# Nanobody mutants against a bacterial fibronectin type III domain-containing protein

Target, a bacterial fibronectin type III domain-containing protein (possibly a single domain of it): MTRLNLITLAAMANAPAPPKGVTIEGAVTPNTTLKWQAQSGAAAYRVWWRSTTAPQWQHSRWVAADAMPANQLTLSNIVIDDWFFGVSAVSADGYESPVVFPGDPGSF

Starting nanobody (both chains are numbered sequentially as shown): QVQLQESGGGLVQPGGSLRLSCAASGRTSSRYVMGWFRQAPGKGREFVASILTKVKGTDYTDSVKGRFTISRDNAKNTMYLQMNNLKPEDTATYYCARDDAGISENDPDGYDHWGQGTQVTVSS

This is the structural model for those sequences.
Amino acid sequence: MTRLNLITLAAMANAPAPPKGVTIEGAVTPNTTLKWQAQSGAAAYRVWWRSTTAPQWQHSRWVAADAMPANQLTLSNIVIDDWFFGVSAVSADGYESPVVFPGDPGSF
Amino acid sequence: QVQLQESGGGLVQPGGSLRLSCAASGRTSSRYVMGWFRQAPGKGREFVASILTKVKGTDYTDSVKGRFTISRDNAKNTMYLQMNNLKPEDTATYYCARDDAGISENDPDGYDHWGQGTQVTVSS
Repeated sequence: MTRLNLITLAAMANAPAPPKGVTIEGAVTPNTTLKWQAQSGAAAYRVWWRSTTAPQWQHSRWVAADAMPANQLTLSNIVIDDWFFGVSAVSADGYESPVVFPGDPGSF
Repeated sequence: QVQLQESGGGLVQPGGSLRLSCAASGRTSSRYVMGWFRQAPGKGREFVASILTKVKGTDYTDSVKGRFTISRDNAKNTMYLQMNNLKPEDTATYYCARDDAGISENDPDGYDHWGQGTQVTVSS
């Protein structure tokens, strides 16, 4: 607990603000696409997902802030209804924002 | 143009350690994911580890977490894979790879550039 608290305080003080405008789509496809707005101070983002029954994040992928395509990620063969998703922003020094959940499909 | 060259493979006893190197030659870029994959006989290439070099963001396959460490020396333009506590199931040809899109990939089809491979054999 103490070690986690120190790491959390450093991350919050030096991390970018959490990503905004996080959306998700994949209603009729085996794939899930996340999109988000570019976040000032982010050098990269992490896209997270976990089984709807898992207590913590299980998987992630990194997306550079200047990646092509920018500010989005399509996860092949990850069915939107089976998973929870999130996005965090990461500074050049490695400090990570809280993970933000997308809105429901169709709720922007 | 990017060329990747692996080294450091060899024969090792179970419980032993090896350090693989992947030297990159060609133009420097600020946006890359580099990764290690392995292929055992009769199997496809499987993801081992990746690093997003811009922020030192790392990912590992579950079977190597806590045993393998990916790193990069920007001055030498070299990526490393430190492999500790090696097991017979780690026996494979190890490949380094690079993706220029800036998105980490666990699927080998997402990587544009590959080395020739280096053999790691863990004898029981």

All structures and outcomes here are model predictions, and none has been checked by experiment.

## 1. D59F

With D59F in CDR2, the nanobody was predicted to bind far worse than its parent, the starting design. The aspartate had only grazed target S60, R61 and W62, and the mutant could not be placed on the target with confidence. The ring may have been too bulky here, or the negative charge near R61 may have been useful.

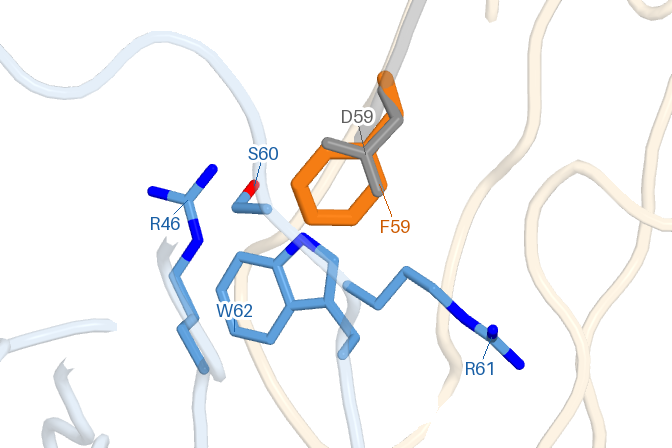
D59F laid onto the parent's pose, with the old side chain in gray, the new one in orange, and target R46, S60, R61 and W62 in blue. In every panel, a dashed line is a polar contact in that particular model; the discussion ignores those that don't recur across predictions.

## 2. G57D

The modelled interface deteriorated sharply with G57D, also in CDR2. Glycine had made marginal contact with target W62, whereas aspartate left no reliable pose. Glycine needs little room and permits backbone angles that other residues disfavor, and either property could have mattered.

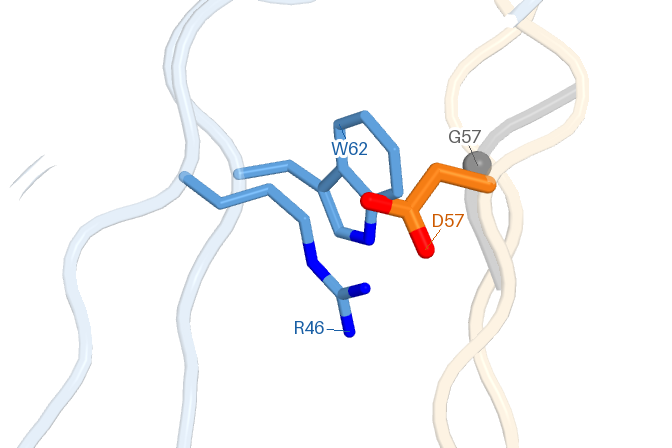
G57D laid onto the parent's pose, with target R46 and W62.

## 3. K54H

The CDR2 mutant K54H underperformed in silico. The lysine had formed a salt bridge with D66 in a target loop, and without it the binding mode became uncertain. Histidine is shorter and mostly uncharged at neutral pH, so it was probably a poor substitute opposite that carboxylate.

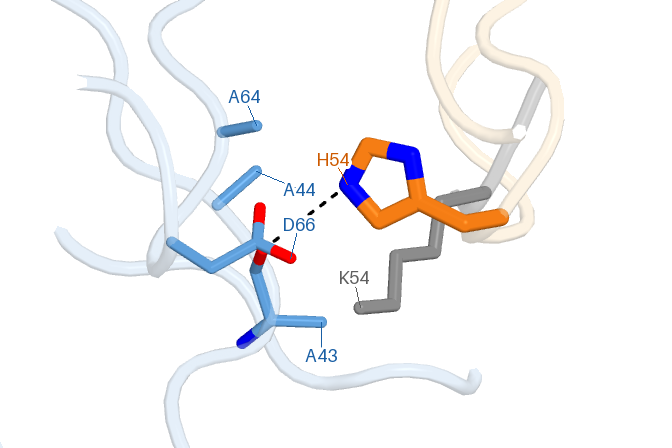
K54H with target A43, A44, A64 and D66.

## 4. L52R

L52R came out far behind in the prediction. This CDR2 leucine had rested against W62 and A64 on a target strand, and no dependable complex emerged with arginine. A long, charged side chain was presumably hard to accommodate on that nonpolar patch.

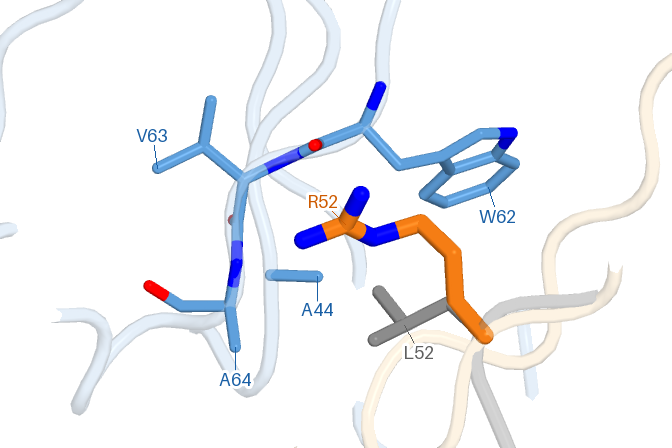
L52R laid onto the parent's pose, with target A44, W62, V63 and A64.

## 5. L52F

L52F was a poorer predicted binder than the parent. Phenylalanine kept leucine's contacts with target W62 and A64 and added V63, while binder V55 gained contact with target A92. The extra packing did not account for the decline, though the site may suit leucine's size and shape better than a rigid ring.

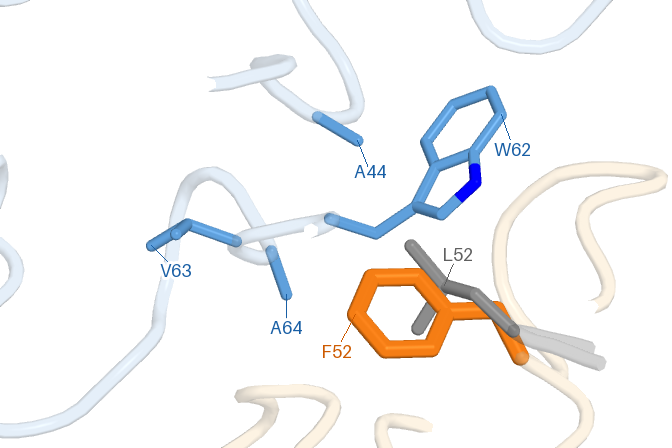
L52F with target A44, W62, V63 and A64.

## 6. N106Q

N106Q, in CDR3, outperformed the starting design in silico and became the parent. Asparagine had made no consistent contact with the target, while glutamine, one methylene longer, just reached target R61. The added reach may have helped, but so faint a contact was at best a partial explanation.

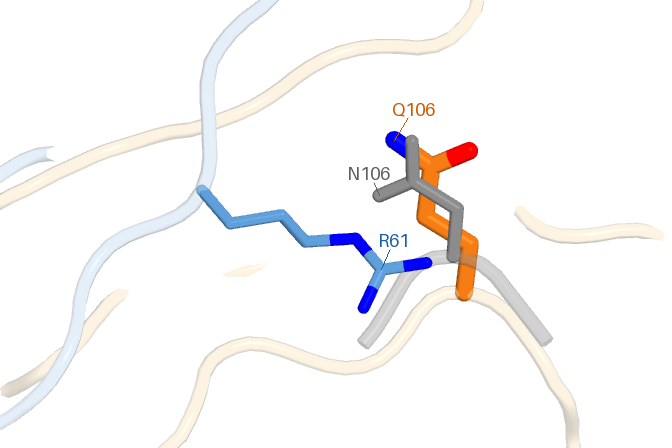
N106Q with target R61.

## 7. R31T

R31T, in CDR1, came out about level with the N106Q parent and was not kept. Arginine had lain against target D66. Threonine hydrogen-bonded to D66 through both its backbone and its side chain, and also contacted target A64. These new interactions brought no net predicted gain, perhaps because other costs offset them.

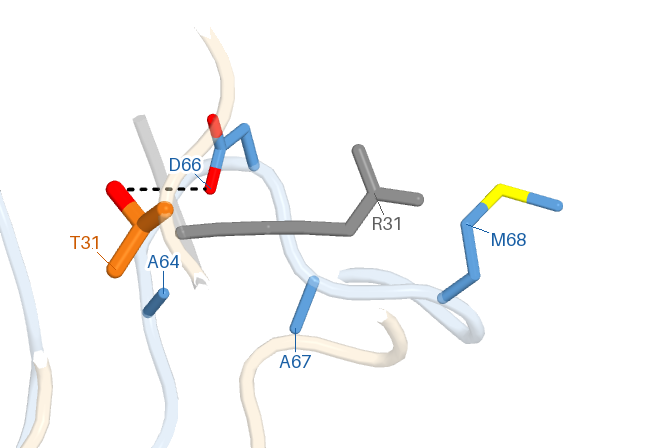
R31T with target A64, D66, A67 and M68.

## 8. L52F

On the N106Q parent, L52F was again predicted to bind worse. The ring retained leucine's contacts with target W62 and A64 and this time reached A44, but the backbone of binder T58 lost a hydrogen bond to W62. Declines in both backgrounds suggested that the larger side chain fitted poorly, possibly by displacing its CDR2 neighbors.

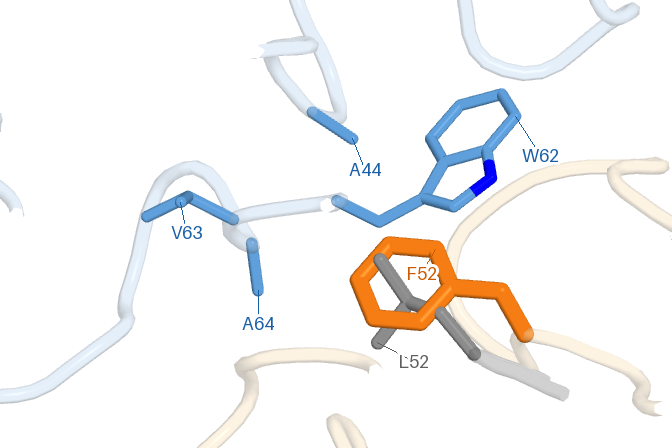
L52F with target A44, W62, V63 and A64.

## 9. D59L

D59L came out behind the parent in the prediction. Leucine packed against target S60, R61 and W62, which aspartate had only brushed, so closer contact did not mean a better design. Both leucine and phenylalanine removed a carboxylate near R61, hinting that this spot preferred a small, acidic residue to a hydrophobic one.

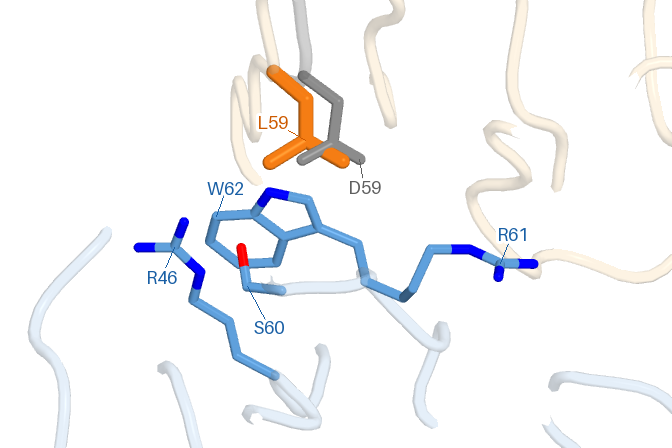
D59L with target R46, S60, R61 and W62.

## 10. S30N

Predicted binding was essentially unchanged by S30N in CDR1, and the parent was retained. Serine had been at the fringe of target D66, and asparagine made no persistent contact. Neither short polar side chain appeared to contribute much from this position.

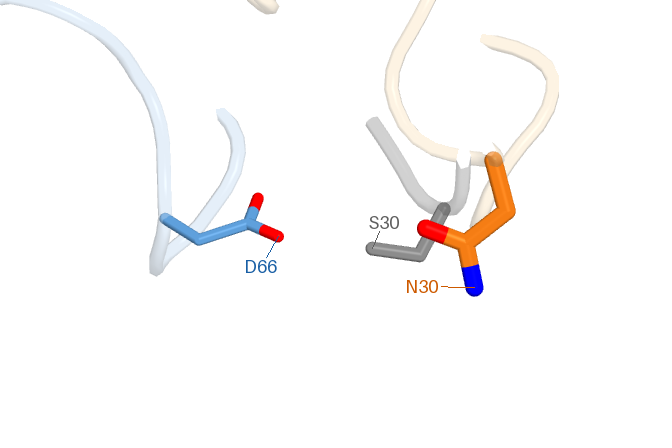
S30N with target D66.

## 11. R31Y

R31Y was a much poorer predicted binder. Tyrosine lost arginine's contact with target D66 and found no lasting replacement. Elsewhere, binder L52 came away from target A64, binder I103 left target V63, and the backbone hydrogen bond between binder A101 and target M68 disappeared. A stiff aromatic ring in CDR1 seemed to unsettle the other two CDRs as well.

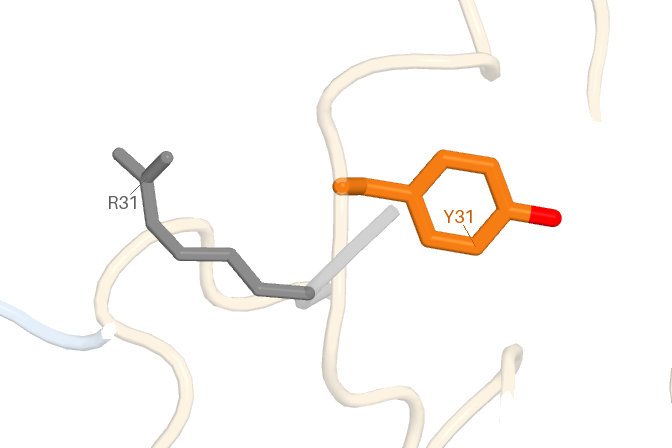
R31Y, with the parent laid onto the mutant's pose and no target residue close enough to be drawn.

## 12. A101P

The CDR3 mutant A101P underperformed by a wide margin in silico. Alanine had shared a backbone-to-backbone hydrogen bond with M68 in the target loop, and the proline mutant had no trustworthy pose. Proline lacks an amide hydrogen and restricts the main chain, either of which could have spoiled that pairing.

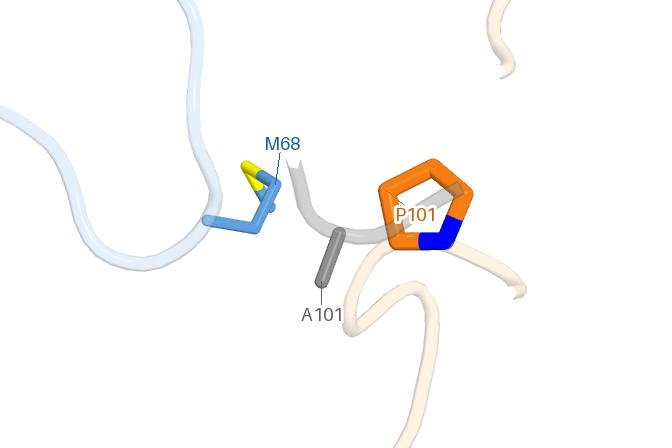
A101P laid onto the parent's pose, with target M68.

## 13. R31S

The modelled interface improved with R31S, making N106Q+R31S the parent. Where arginine had merely leaned on target D66, serine hydrogen-bonded to it through both backbone and side chain. A small hydroxyl residue suits a carboxylate at close range. Threonine had made the same bonds without a gain, however, so serine's smaller size probably mattered too, in keeping with the poor result for tyrosine.

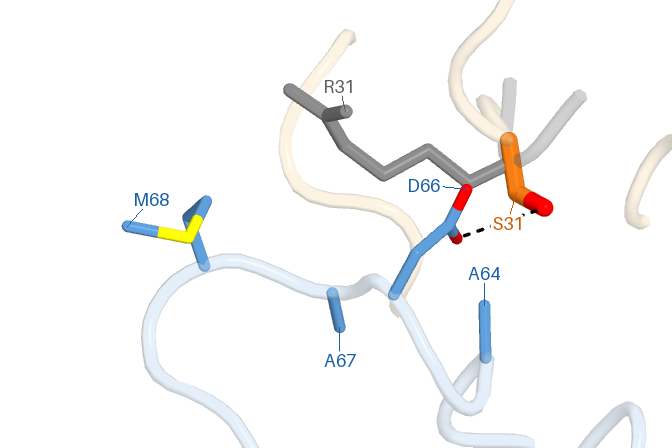
R31S with target A64, D66, A67 and M68.

## 14. A101V

A101V was predicted to bind much worse than the new parent. The backbone hydrogen bond from this position to target M68 was gone, leaving only a glancing contact with target A67. Valine has an amide hydrogen, so a missing donor could not explain both this result and the proline one. More likely, the close backbone approach needed alanine's small size and conformational freedom.

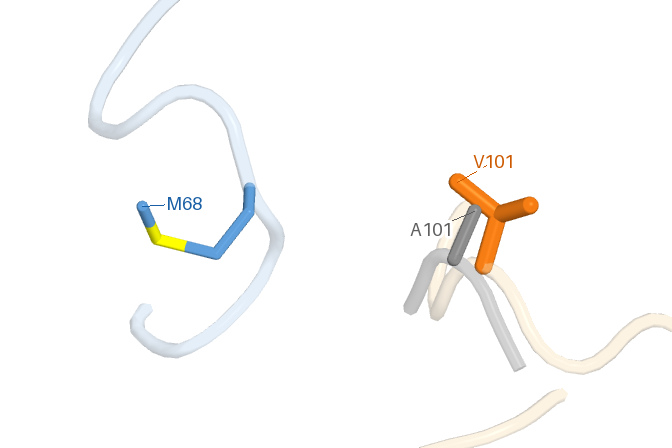
A101V with target M68.

## 15. G57W

G57W fell far behind the parent in the prediction. Glycine had only skimmed target W62, whereas tryptophan packed against R46 and W62, and the nanobody shifted on the target. Binder Y32 gained contacts with target W62 and A64, and binder K56 paired its backbone with target A92. In exchange, binder S31 lost its hydrogen bonds to target D66, and binder L52 lost contact with target A64. Together with G57D, this suggested that the original pose depended on glycine's compactness or flexibility.

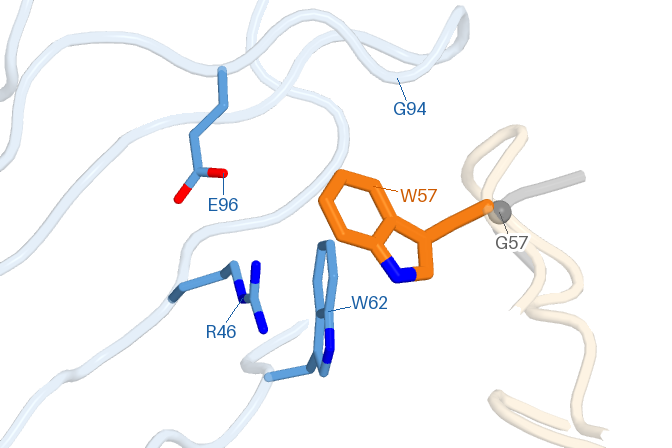
G57W, with the parent laid onto the mutant's pose, and target R46, W62, G94 and E96.

## 16. S104W

The modelled interface deteriorated greatly with S104W in CDR3. Serine had packed against target W62 and bonded to its backbone through both main chain and hydroxyl, while its own backbone also bonded to target R61. Tryptophan gave no credible pose. It removed the hydroxyl and was probably too large to let the chains lie so close together.

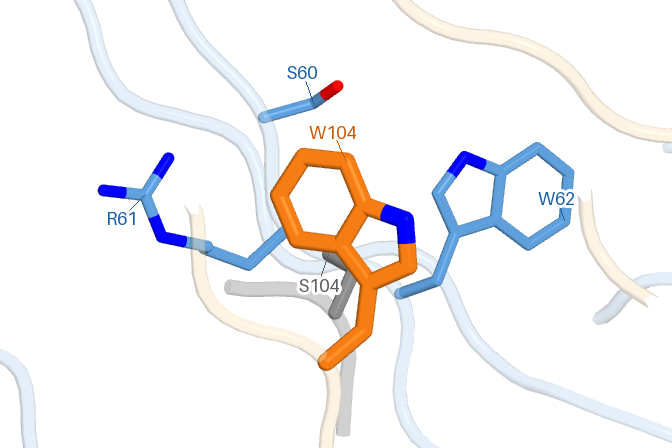
S104W with target S60, R61 and W62.

## 17. S104P

S104P was a far poorer predicted binder than the parent. Proline kept the backbone bond to target R61 and still touched W62, but serine's hydrogen bonds to W62 were lost, as expected without an amide hydrogen or hydroxyl. The backbone bonds from binder S31 to target D66 and from binder A101 to target M68 also went, as did binder I103's contact with target V63. Serine's bonds to the strand therefore seemed to steady much of the interface.

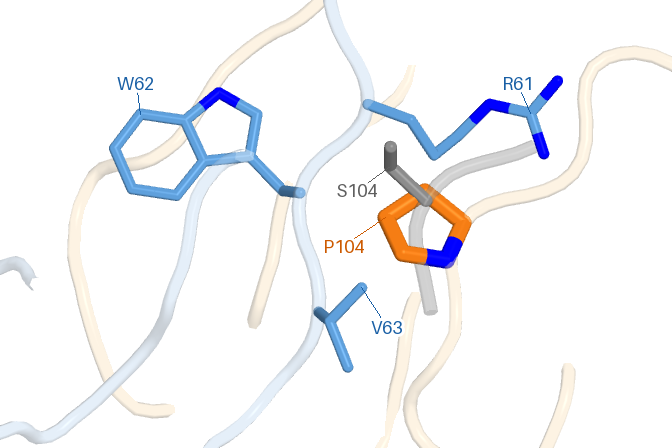
S104P with target R61, W62 and V63.

## 18. S30R

S30R came out ahead of the parent in the prediction and was kept. Serine had hardly reached target D66, while arginine hydrogen-bonded to the D66 backbone and packed against target M68. Length probably made the difference, since the shorter asparagine had not engaged this loop. The modelled bond was to the main chain, with no salt bridge to the D66 carboxylate.

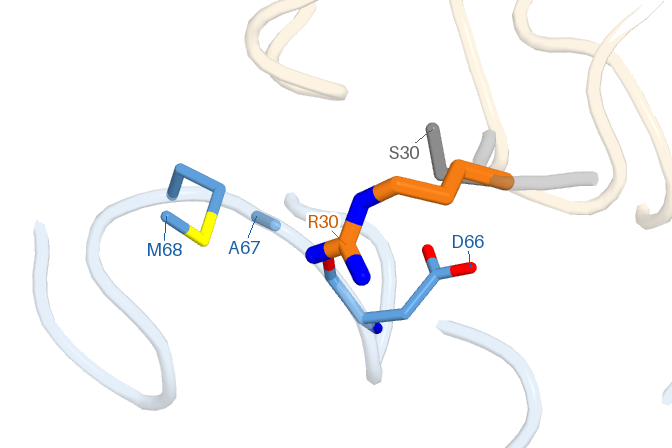
S30R with target D66, A67 and M68.

## Final design and what the predictions favor

The best design was S30R+R31S+N106Q, which had a confidently modelled interface and was predicted to bind far better than the starting nanobody.

Final sequence: QVQLQESGGGLVQPGGSLRLSCAASGRTSRSYVMGWFRQAPGKGREFVASILTKVKGTDYTDSVKGRFTISRDNAKNTMYLQMNNLKPEDTATYYCARDDAGISEQDPDGYDHWGQGTQVTVSS

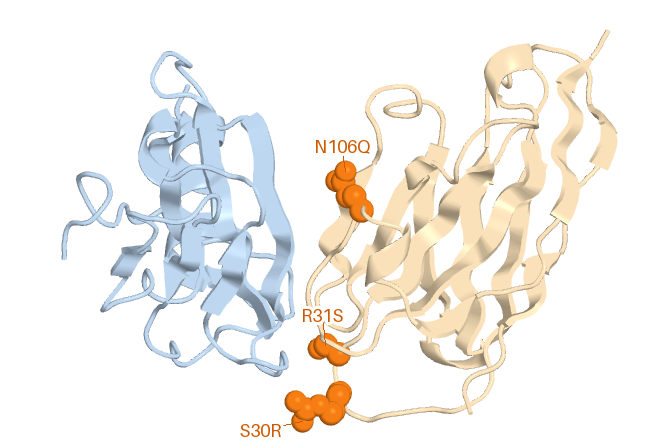
The final complex, with the target in pale blue, the nanobody in pale orange and the side chains changed from the start as orange spheres.

The predictions favor a binder that follows the target's backbone from the R61–A64 strand into the D66–M68 loop. In CDR3, A101, G102 and S104 paired main chain to main chain with target M68, A64 and W62, respectively. This stretch appears to need small residues, with alanine at 101 and serine's hydroxyl at 104. Binder I103 covered target V63 and A67, and binder E105 formed a salt bridge with target R61, although neither was varied, nor was G102. Glutamine was preferred to asparagine at binder position 106, near R61.

Around target D66, the models favor a lysine at binder position 54 for the salt bridge, a serine at 31 for close hydrogen bonds, and an arginine at 30 long enough to reach the loop backbone and M68. The nonpolar surface around target W62 appears to suit moderate aliphatic side chains: binder L52 lay against W62 and A64, and the unvaried V55 against A43, A44, W62 and V90. Binder G57 and D59 were best left alone, despite their slight contacts.

The predictions argue against proline or added bulk at binder positions 101 and 104, aromatic rings in place of the residues at 31, 52, 54, 57 and 59, and charge at 52 or 57. Extra hydrophobic packing at 52, 57 or 59 did not pay off, whereas the gains came from polar residues that left the core contacts in place.